# Nanobody mutations against a DUF3291 domain-containing protein

Target, a DUF3291 domain-containing protein from Flavobacteriaceae: MELLAETDKLKLEFEQELAVLTEKLSGKVLLEDEFYGNPNCGIIDSENKWAIIAGIHLTFWKLNQTKKYRNESFEWIHSLRMKNKKTVEILTDPWSEKSSIWELNTENAELKKIKDFTDYRNKEYFESVEW

Starting nanobody, numbered sequentially along the chain: QVQLQESGGGLVQAGGSLRLSCATSTHTVNNYDPAWFRQAPGKEREFVAVLDLLAGSADYANSVKNRFTISRDNAKNTVYLQMNSLKPEDTAVYYCAAIDDYFAIYSGNKEDNWGQGTQVTVSS

In silico complex, binder last:
């Protein structure tokens, strides 16, 4: 199992195409999610109320409920970062013609596109992406 | 997969009311947003209502707003569609659906879980 994210109570790991969210004390599996390809990244809420697993698609887990986000315009999530307490910013594959930045509202699971991301379009791969 | 069984359809006069039920086979319905779609003869299946469980809100097609209400009873694993002020144009086969994808809420794709449908006929 490779580690994607971890808090004091939860860990998010993967083995190949299977991602797993686990409660550390009990060993209870809270979520299993299968990907096409390996998951790329994840975030766990600092108060342990929600989590995100992302790769070709994005899965949002909150209080034992889940929602998946799968669309050809929203594929291959490269990076996740917190914008503020309630909002996660999402970057899709920076080298894709469809690359874009999105925001997910962690209170209601609403997703909106913020802008196209053209900074790396038609450029060689870099080890790090500024966004 | 989730198995879905609709019931409660029938013949009703215009202006009447009907409540559809959708029984689910599993407690994993928390991974799906319940929805209703309908299909009149010779037309494409169209969105009626969805319950967004994470947002705690419902959304409706404009043609049924303020007349139809989607709801869920978790203890009974049952989803309802209360239909009031029915019109002849509401005549259709109504399908219960379990939607697991944010982008598919209003279109319903082949890979969503669907019931077999229940006929609602509204006479003038």
């Amino acid at each position: 199992m490779e580690l994607l994210a971890e808090t004091d109570k939860l860990k998010l790991e993967f083995e190949q195409e299977l991602a797993v969210l686990t409660e550390k004390l009990s060993g209870k599996v809270l979520l299993e999610d299968e990907f096409y390809g390996n998951p790329n990244c994840g975030i766990i809420d600092s108060e342990n109320k929600w989590a995100i697993i992302a790769g070709i698609h994005l899965t949002f887990w909150k209080l034992n409920q889940t929602k998946k986000y799968r669309n050809e315009s929203f594929e291959w999530i490269h990076s996740l970062r917190m914008k503020n307490k309630k909002t996660v910013e999402i970057l899709t594959d920076p080298w894709s013609e469809k690359s874009s930045i999105w925001e997910l509202n962690t209170e209601n699971a609403e997703l909106k596109k913020i802008k196209d991301f053209t900074d790396y379009r038609n450029k060689e791969y870099f080890e790090s992406v500024e966004w | 997969q989730v198995q879905l069984q609709e019931s409660g359809g029938g013949l009703v006069q215009a202006g009447g009311s009907l409540r559809l039920s959708c029984a689910t086979s599993t407690h994993t319905v928390n991974n799906y947003d319940p929805a209703w779609f309908r299909q009149a003869p010779g037309k494409e299946r169209e969105f009626v209502a969805v319950l967004d469980l994470l947002a705690g809100s419902a959304d409706y097609a404009n043609s049924v707003k303020n007349r139809f209400t989607i709801s869920r009873d978790n203890a009974k694993n049952t989803v309802y569609l209360q239909m009031n002020s029915l019109k002849p144009e509401d005549t259709a086969v109504y399908y219960c659906a379990a939607i697991d994808d944010y982008f598919a809420i209003y279109s319903g794709n082949k890979e969503d879980n669907w019931g077999q449908g229940t006929q609602v006929t509204v006479s003038s």

All structures and outcomes here are computed predictions, not experimental measurements.

## Step 1: L53F, L54F and Y106R

Predicted binding by the L53F, L54F and Y106R variant surpasses that of the starting nanobody. In CDR2, L53 only grazes target Q65, whereas F53 rests against it. F54 keeps the leucine's contacts with target F60, K62, Q65, K67 and A109, and adds T66 and N108. The broad rings plausibly cover this surface better. CDR3 position 106 makes no lasting contact as either residue. All three mutations enter the working design.

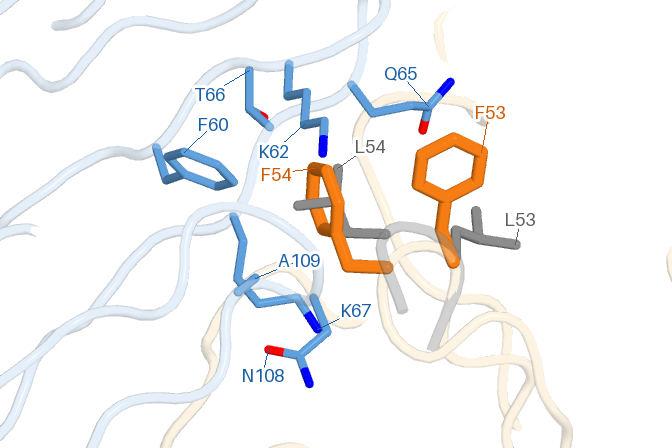
L53F and L54F near target F60, K62, Q65 and K67, with old side chains gray, new ones orange and target residues blue. These views use one predicted model apiece and draw its polar contacts as dashes; the description keeps to bonds found in a majority of the models.

## Step 2: D100K, Y102S and F103W

The takeaway for D100K, Y102S and F103W is that predicted binding deteriorates sharply. The variant has no reliable placement on the target. In the working design's CDR3, D100 forms a salt bridge with target R70, Y102 lies against target K67, Y69, E110 and L111, and F103 contacts target Y69, R70, N71, F74 and L111. Reversing a charge, removing one ring and enlarging another could each contribute, and none is kept.

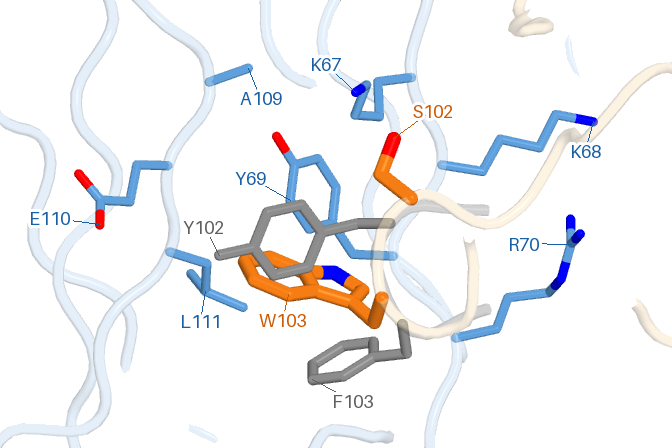
F103W and Y102S laid onto the earlier pose, near target K67, Y69, R70 and L111.

## Step 3: F53L

Applied to this binder, F53L is predicted to be detrimental to binding. Restoring leucine in CDR2 reduces close contact with target Q65 to a glancing one. This isolated reversal suggests that the ring, which offers a flat face to the glutamine, contributes to the gain in step 1. F53 stays.

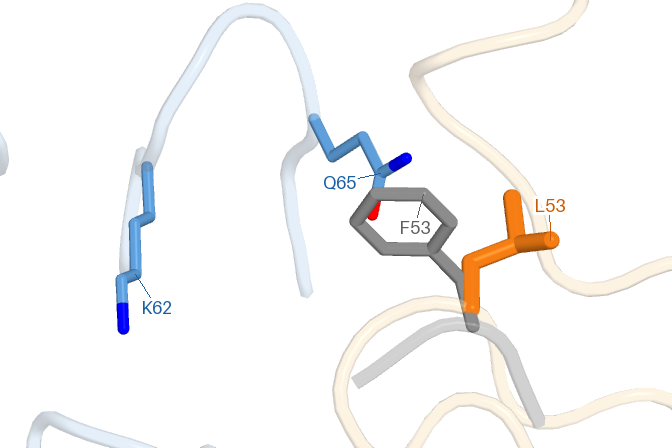
F53L beside target K62 and Q65.

## Step 4: F53L, F103G and I105K

Adding F53L, F103G and I105K should make binding much weaker. No dependable pose emerges. Besides giving up the binder's F53 ring, the variant strips away the CDR3 side chain that meets target Y69, F74 and L111, a likely loss of hydrophobic burial. Binder I105 only brushes target K67, and the lysine's effect cannot be separated here. The working design is unchanged.

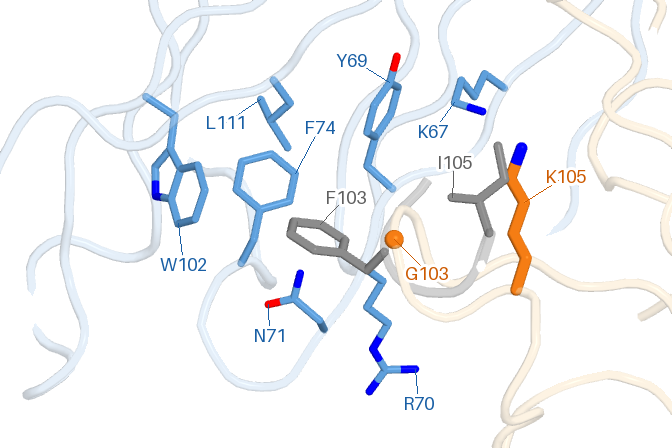
F103G and I105K with target K67, Y69, F74 and L111.

## Step 5: N30L and F103G

As a variant of the working design, N30L with F103G is predicted to be a far weaker binder. Its position on the target is uncertain. N30 in CDR1 hydrogen-bonds to target Q65 through its backbone, which leucine could in principle also do. That makes the missing F103 ring the likelier cause, though this is an inference. Both mutations are dropped.

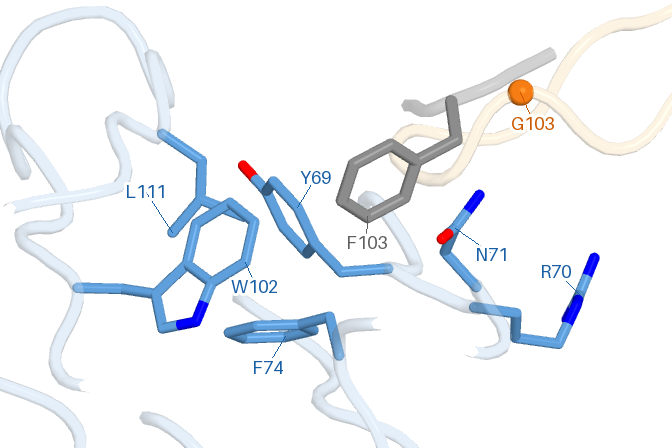
F103G laid onto the earlier pose, among target Y69, F74, W102 and L111.

## Step 6: Y102W and F103D

Predicted binding by the Y102W and F103D variant trails far behind that of the working design. It cannot be placed with confidence. Tryptophan preserves the aromatic character of binder position 102, but aspartate puts a charge where F103 meets target Y69, F74 and L111. Shedding water from a carboxylate there is probably costly. The pair is set aside.

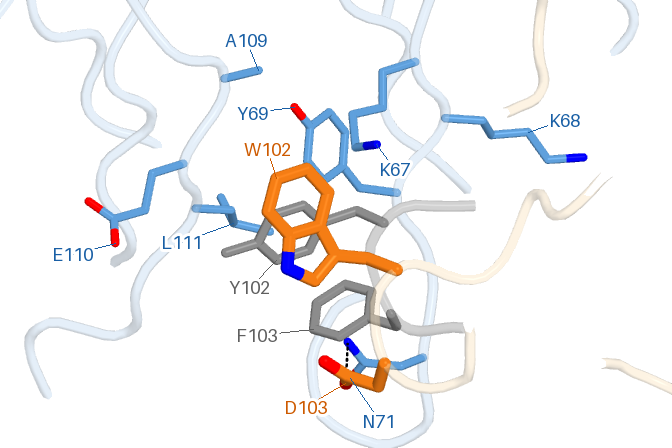
Y102W and F103D near target K67, Y69, E110 and L111.

## Step 7: Y102W and I105K

For Y102W and I105K, the takeaway is that predicted binding improves. Binder W102 retains the tyrosine's packing and its backbone pairing with target K68, while trading a hydrogen bond to the target L111 backbone for one to target E110. Binder K105 replaces a faint contact with target K67 by a salt bridge to E110, and binder F103 now reaches the target's own W102.

Either mutation could supply the gain. Both are tolerated here, which points toward position 103 as the main problem in steps 4 and 6. Both join the working design.

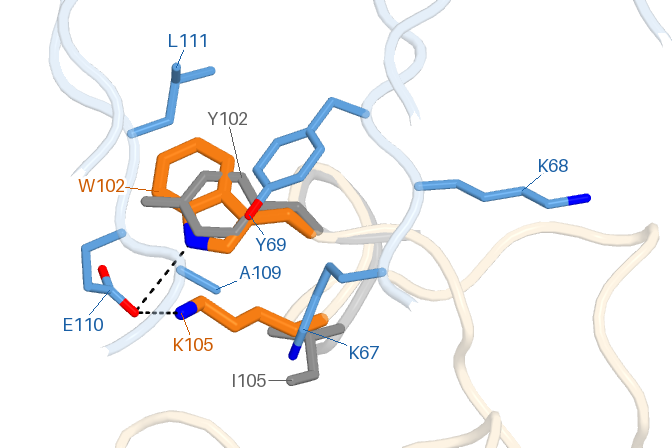
Y102W and I105K beside target K67, K68, Y69 and E110.

## Step 8: A55T, D101W and F103Q

Together, A55T, D101W and F103Q are predicted to be highly detrimental to binding. The variant lacks a trustworthy pose. A55 in CDR2 only skims target N108 and E110, but D101 in CDR3 lies against target R70 and hydrogen-bonds to its backbone. A bulky tryptophan may disrupt that arrangement, and polar glutamine seems a poor substitute for the F103 ring. None is retained.

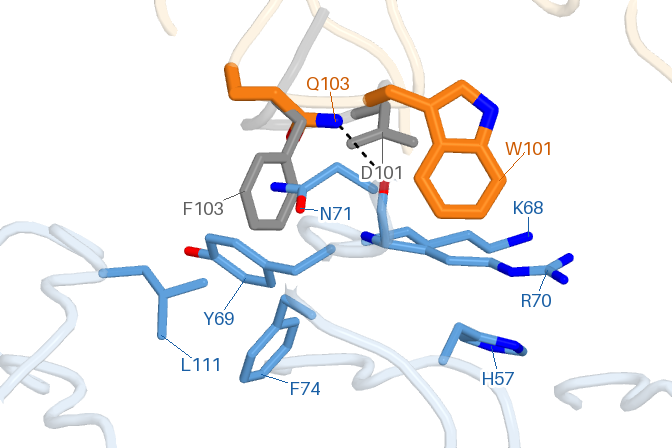
F103Q and D101W near target Y69, R70, F74 and L111.

## Step 9: D100E

Introducing D100E should make binding much weaker. Binder D100 pairs backbone to backbone with target K68, while the variant has no convincing pose. Glutamate keeps the charge and adds just a methylene, so the contacts do not explain the size of the drop. The working design keeps D100 at this step.

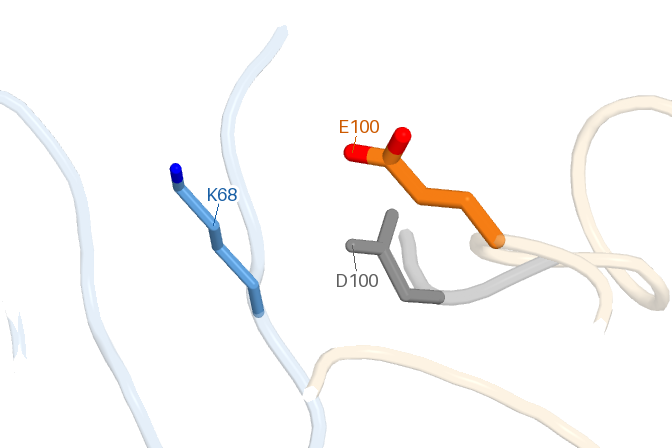
D100E beside target K68.

## Step 10: E111D

As a variant of the working design, E111D is predicted to bind about equally well. Neither acid at this CDR3 position holds a contact with the target, consistent with side-chain length mattering little here. Binder E111 remains.

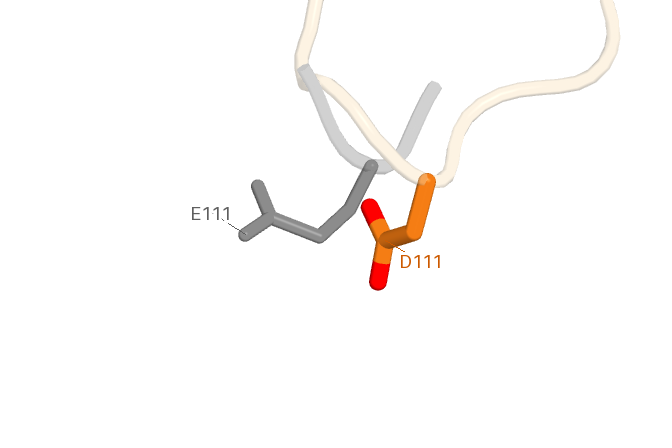
E111D, with no target residue close enough to be drawn.

## Step 11: D112H

Predicted binding by the D112H variant exceeds that of the working design. Neither side chain at this CDR3 position engages the target, so the effect appears indirect. Binder V29 in CDR1 gains contact with target V29, L30 and L31, and binder D52 no longer sits close to the like-charged target E110. Meanwhile, binder F54 loses target T66 and binder D100 loses its backbone bond to target K68. The contacts do not show why this shift occurs. H112 is carried forward.

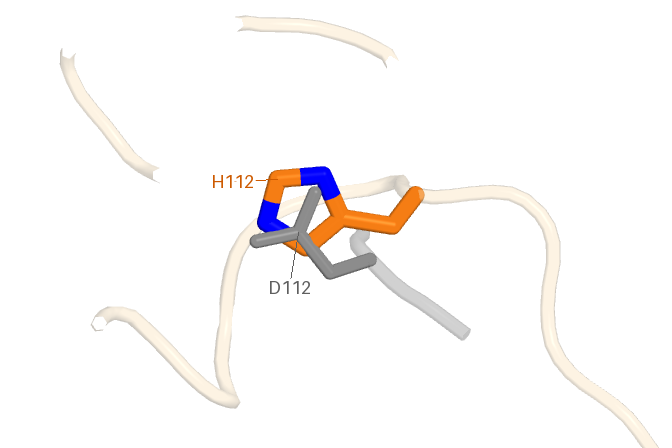
D112H, with no target residue near enough to be shown.

## Step 12: D33E

The takeaway for D33E is that predicted binding deteriorates. D33 in CDR1 forms a salt bridge with target K67, whereas E33 merely lies against that lysine. Binder F53 also loses contact with target L63. The longer side chain probably carries its charge out of position, so D33 stays.

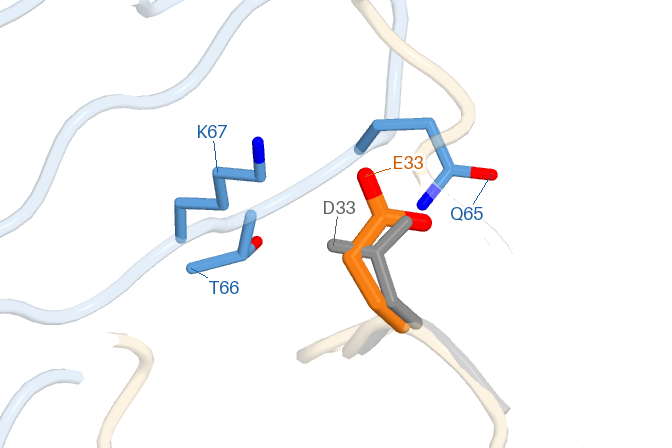
D33E near target Q65, T66 and K67.

## Step 13: A58T, D100E and G108P

Applied together, A58T, D100E and G108P are predicted to be beneficial for binding. Binder positions 58 in CDR2 and 108 in CDR3 make no persistent target contact before or after. D100 has a salt bridge with target K68 at this stage, which fades to a slight touch with E100, while binder D33 gains a hydrogen bond to target Q65.

Proline may stiffen CDR3, but no mutation can be credited alone. The contrast with step 9 suggests that D100E depends on the surrounding sequence, which now also includes H112. All three enter the working design.

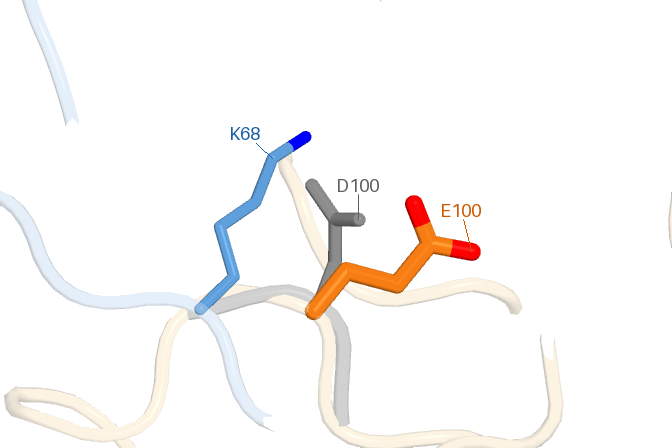
D100E next to target K68.

## Step 14: D52E

Adding D52E should make binding far weaker. D52 in CDR2 forms a salt bridge with target K67. E52 loses it and approaches target E110, so extra length apparently exchanges attraction for repulsion. Binder V29 also leaves target V29, L30 and L31. Binder F54 regains target T66, and binder I99 and E100 form backbone bonds with target K67 and K68, but these do not compensate. D52 is retained.

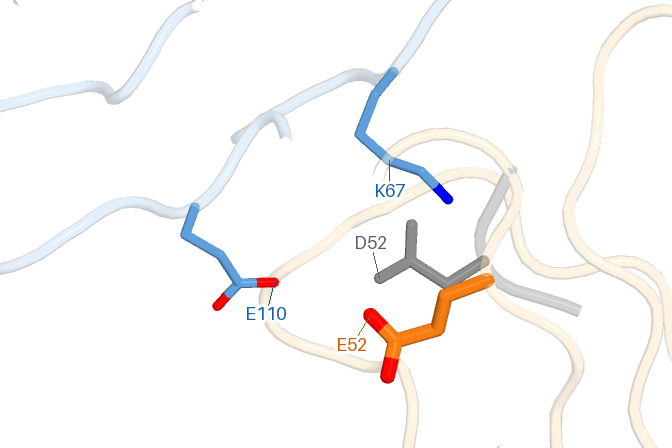
D52E with target K67 and E110.

## Step 15: N30M, F53D and F54Q

The variant carrying N30M, F53D and F54Q is predicted to be a far weaker binder than the working design. It adopts a different pose. Binder N30 contacts target L31 and hydrogen-bonds to the target E32 backbone, and F53 rests on target L63 and Q65; neither M30 nor D53 holds a contact. Q54 gives up the patch around target F60 and bonds to the target R70 backbone instead. Losing both CDR2 rings plausibly unseats the loop, though N30M may contribute. None is adopted.

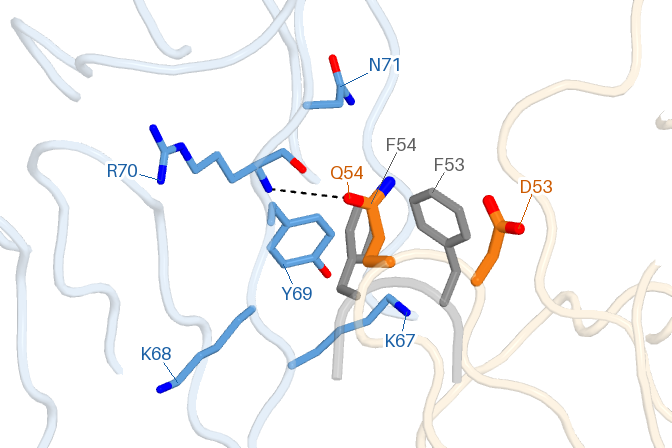
F54Q and F53D near target K67, Y69 and R70, with the old binder laid onto the new pose.

## Step 16: N31Q

Predicted binding by the N31Q variant falls well short of that of the working design. N31 in CDR1 hydrogen-bonds with target N64, Q65 and T66 and lies against Q65. Q31 keeps the backbone pairing with T66 and bonds to N64 and the target L30 backbone, but lets go of Q65. Binder N30 picks up a bond to Q65, while binder V29 loses target V29, L30 and L31. The longer amide seems to displace CDR1 from this hydrophobic stretch. N31 stays.

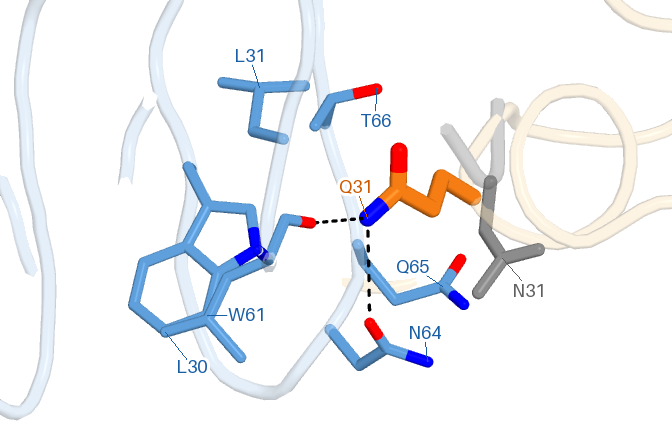
N31Q among target L30, L31, N64, Q65 and T66.

## Step 17: F53L and F54H

For F53L and F54H, the takeaway is that predicted binding deteriorates severely. No reliable pose is found. Leucine at binder position 53 is already unfavorable in step 3, and histidine is smaller and more polar than F54, probably a poorer match for target F60, A109 and the hydrocarbon stems of K62 and K67. Both phenylalanines remain.

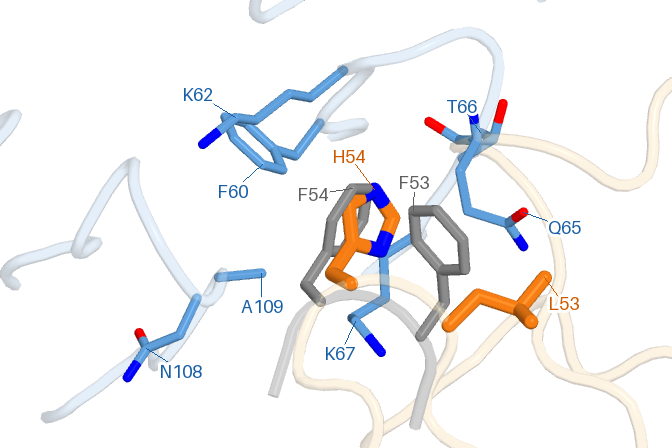
F54H and F53L laid onto the earlier pose, near target F60, K62, Q65 and K67.

## The final design

The best design comes from step 13 and carries L53F, L54F, A58T, D100E, Y102W, I105K, Y106R, G108P and D112H. It is predicted to bind far better than the starting nanobody, with a confidently modelled interface.

Final sequence: QVQLQESGGGLVQAGGSLRLSCATSTHTVNNYDPAWFRQAPGKEREFVAVLDFFAGSTDYANSVKNRFTISRDNAKNTVYLQMNSLKPEDTAVYYCAAIEDWFAKRSPNKEHNWGQGTQVTVSS

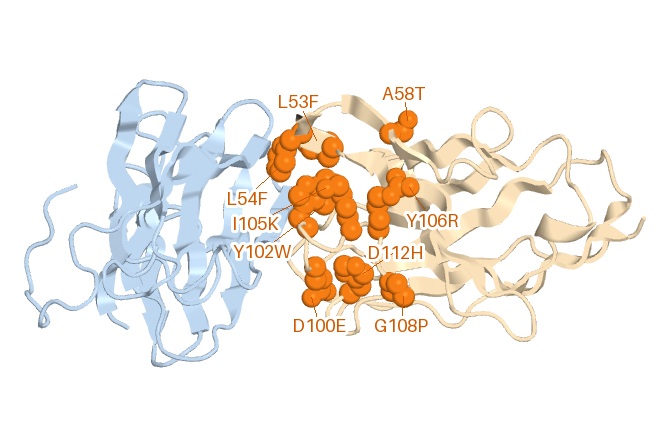
The final complex, with the target pale blue, the binder pale orange and side chains that differ from the start as orange spheres.

## What this target wants

The predictions favor aromatic side chains on both sides of the target strand running from Q65 to Y69. In CDR2, F53 covers target L63 and Q65, and F54 spans the patch around target F60, K62 and A109. In CDR3, W102 lies against target K67 and Y69 and pairs with the K68 backbone, while F103 meets target Y69, F74, W102 and L111. Every variant replacing F103 fares far worse, although it is never mutated alone.

They also favor short polar side chains. Binder D33 and D52 both form salt bridges with target K67, and binder N31 bonds along target N64 to T66. Lengthening any of these by a methylene weakens predicted binding. Nearby, binder V29 supplies hydrophobic contact with target V29 to L31, and binder Y32 and framework R72 hydrogen-bond to target Q65.

The changes to avoid are small or polar replacements for the binder's interface rings, longer side chains at binder positions 31, 33 and 52, and acids that reach toward target E110. Positions without direct contact can still matter, as D112H shows, and D100E suggests that a mutation is best judged in the sequence that will carry it.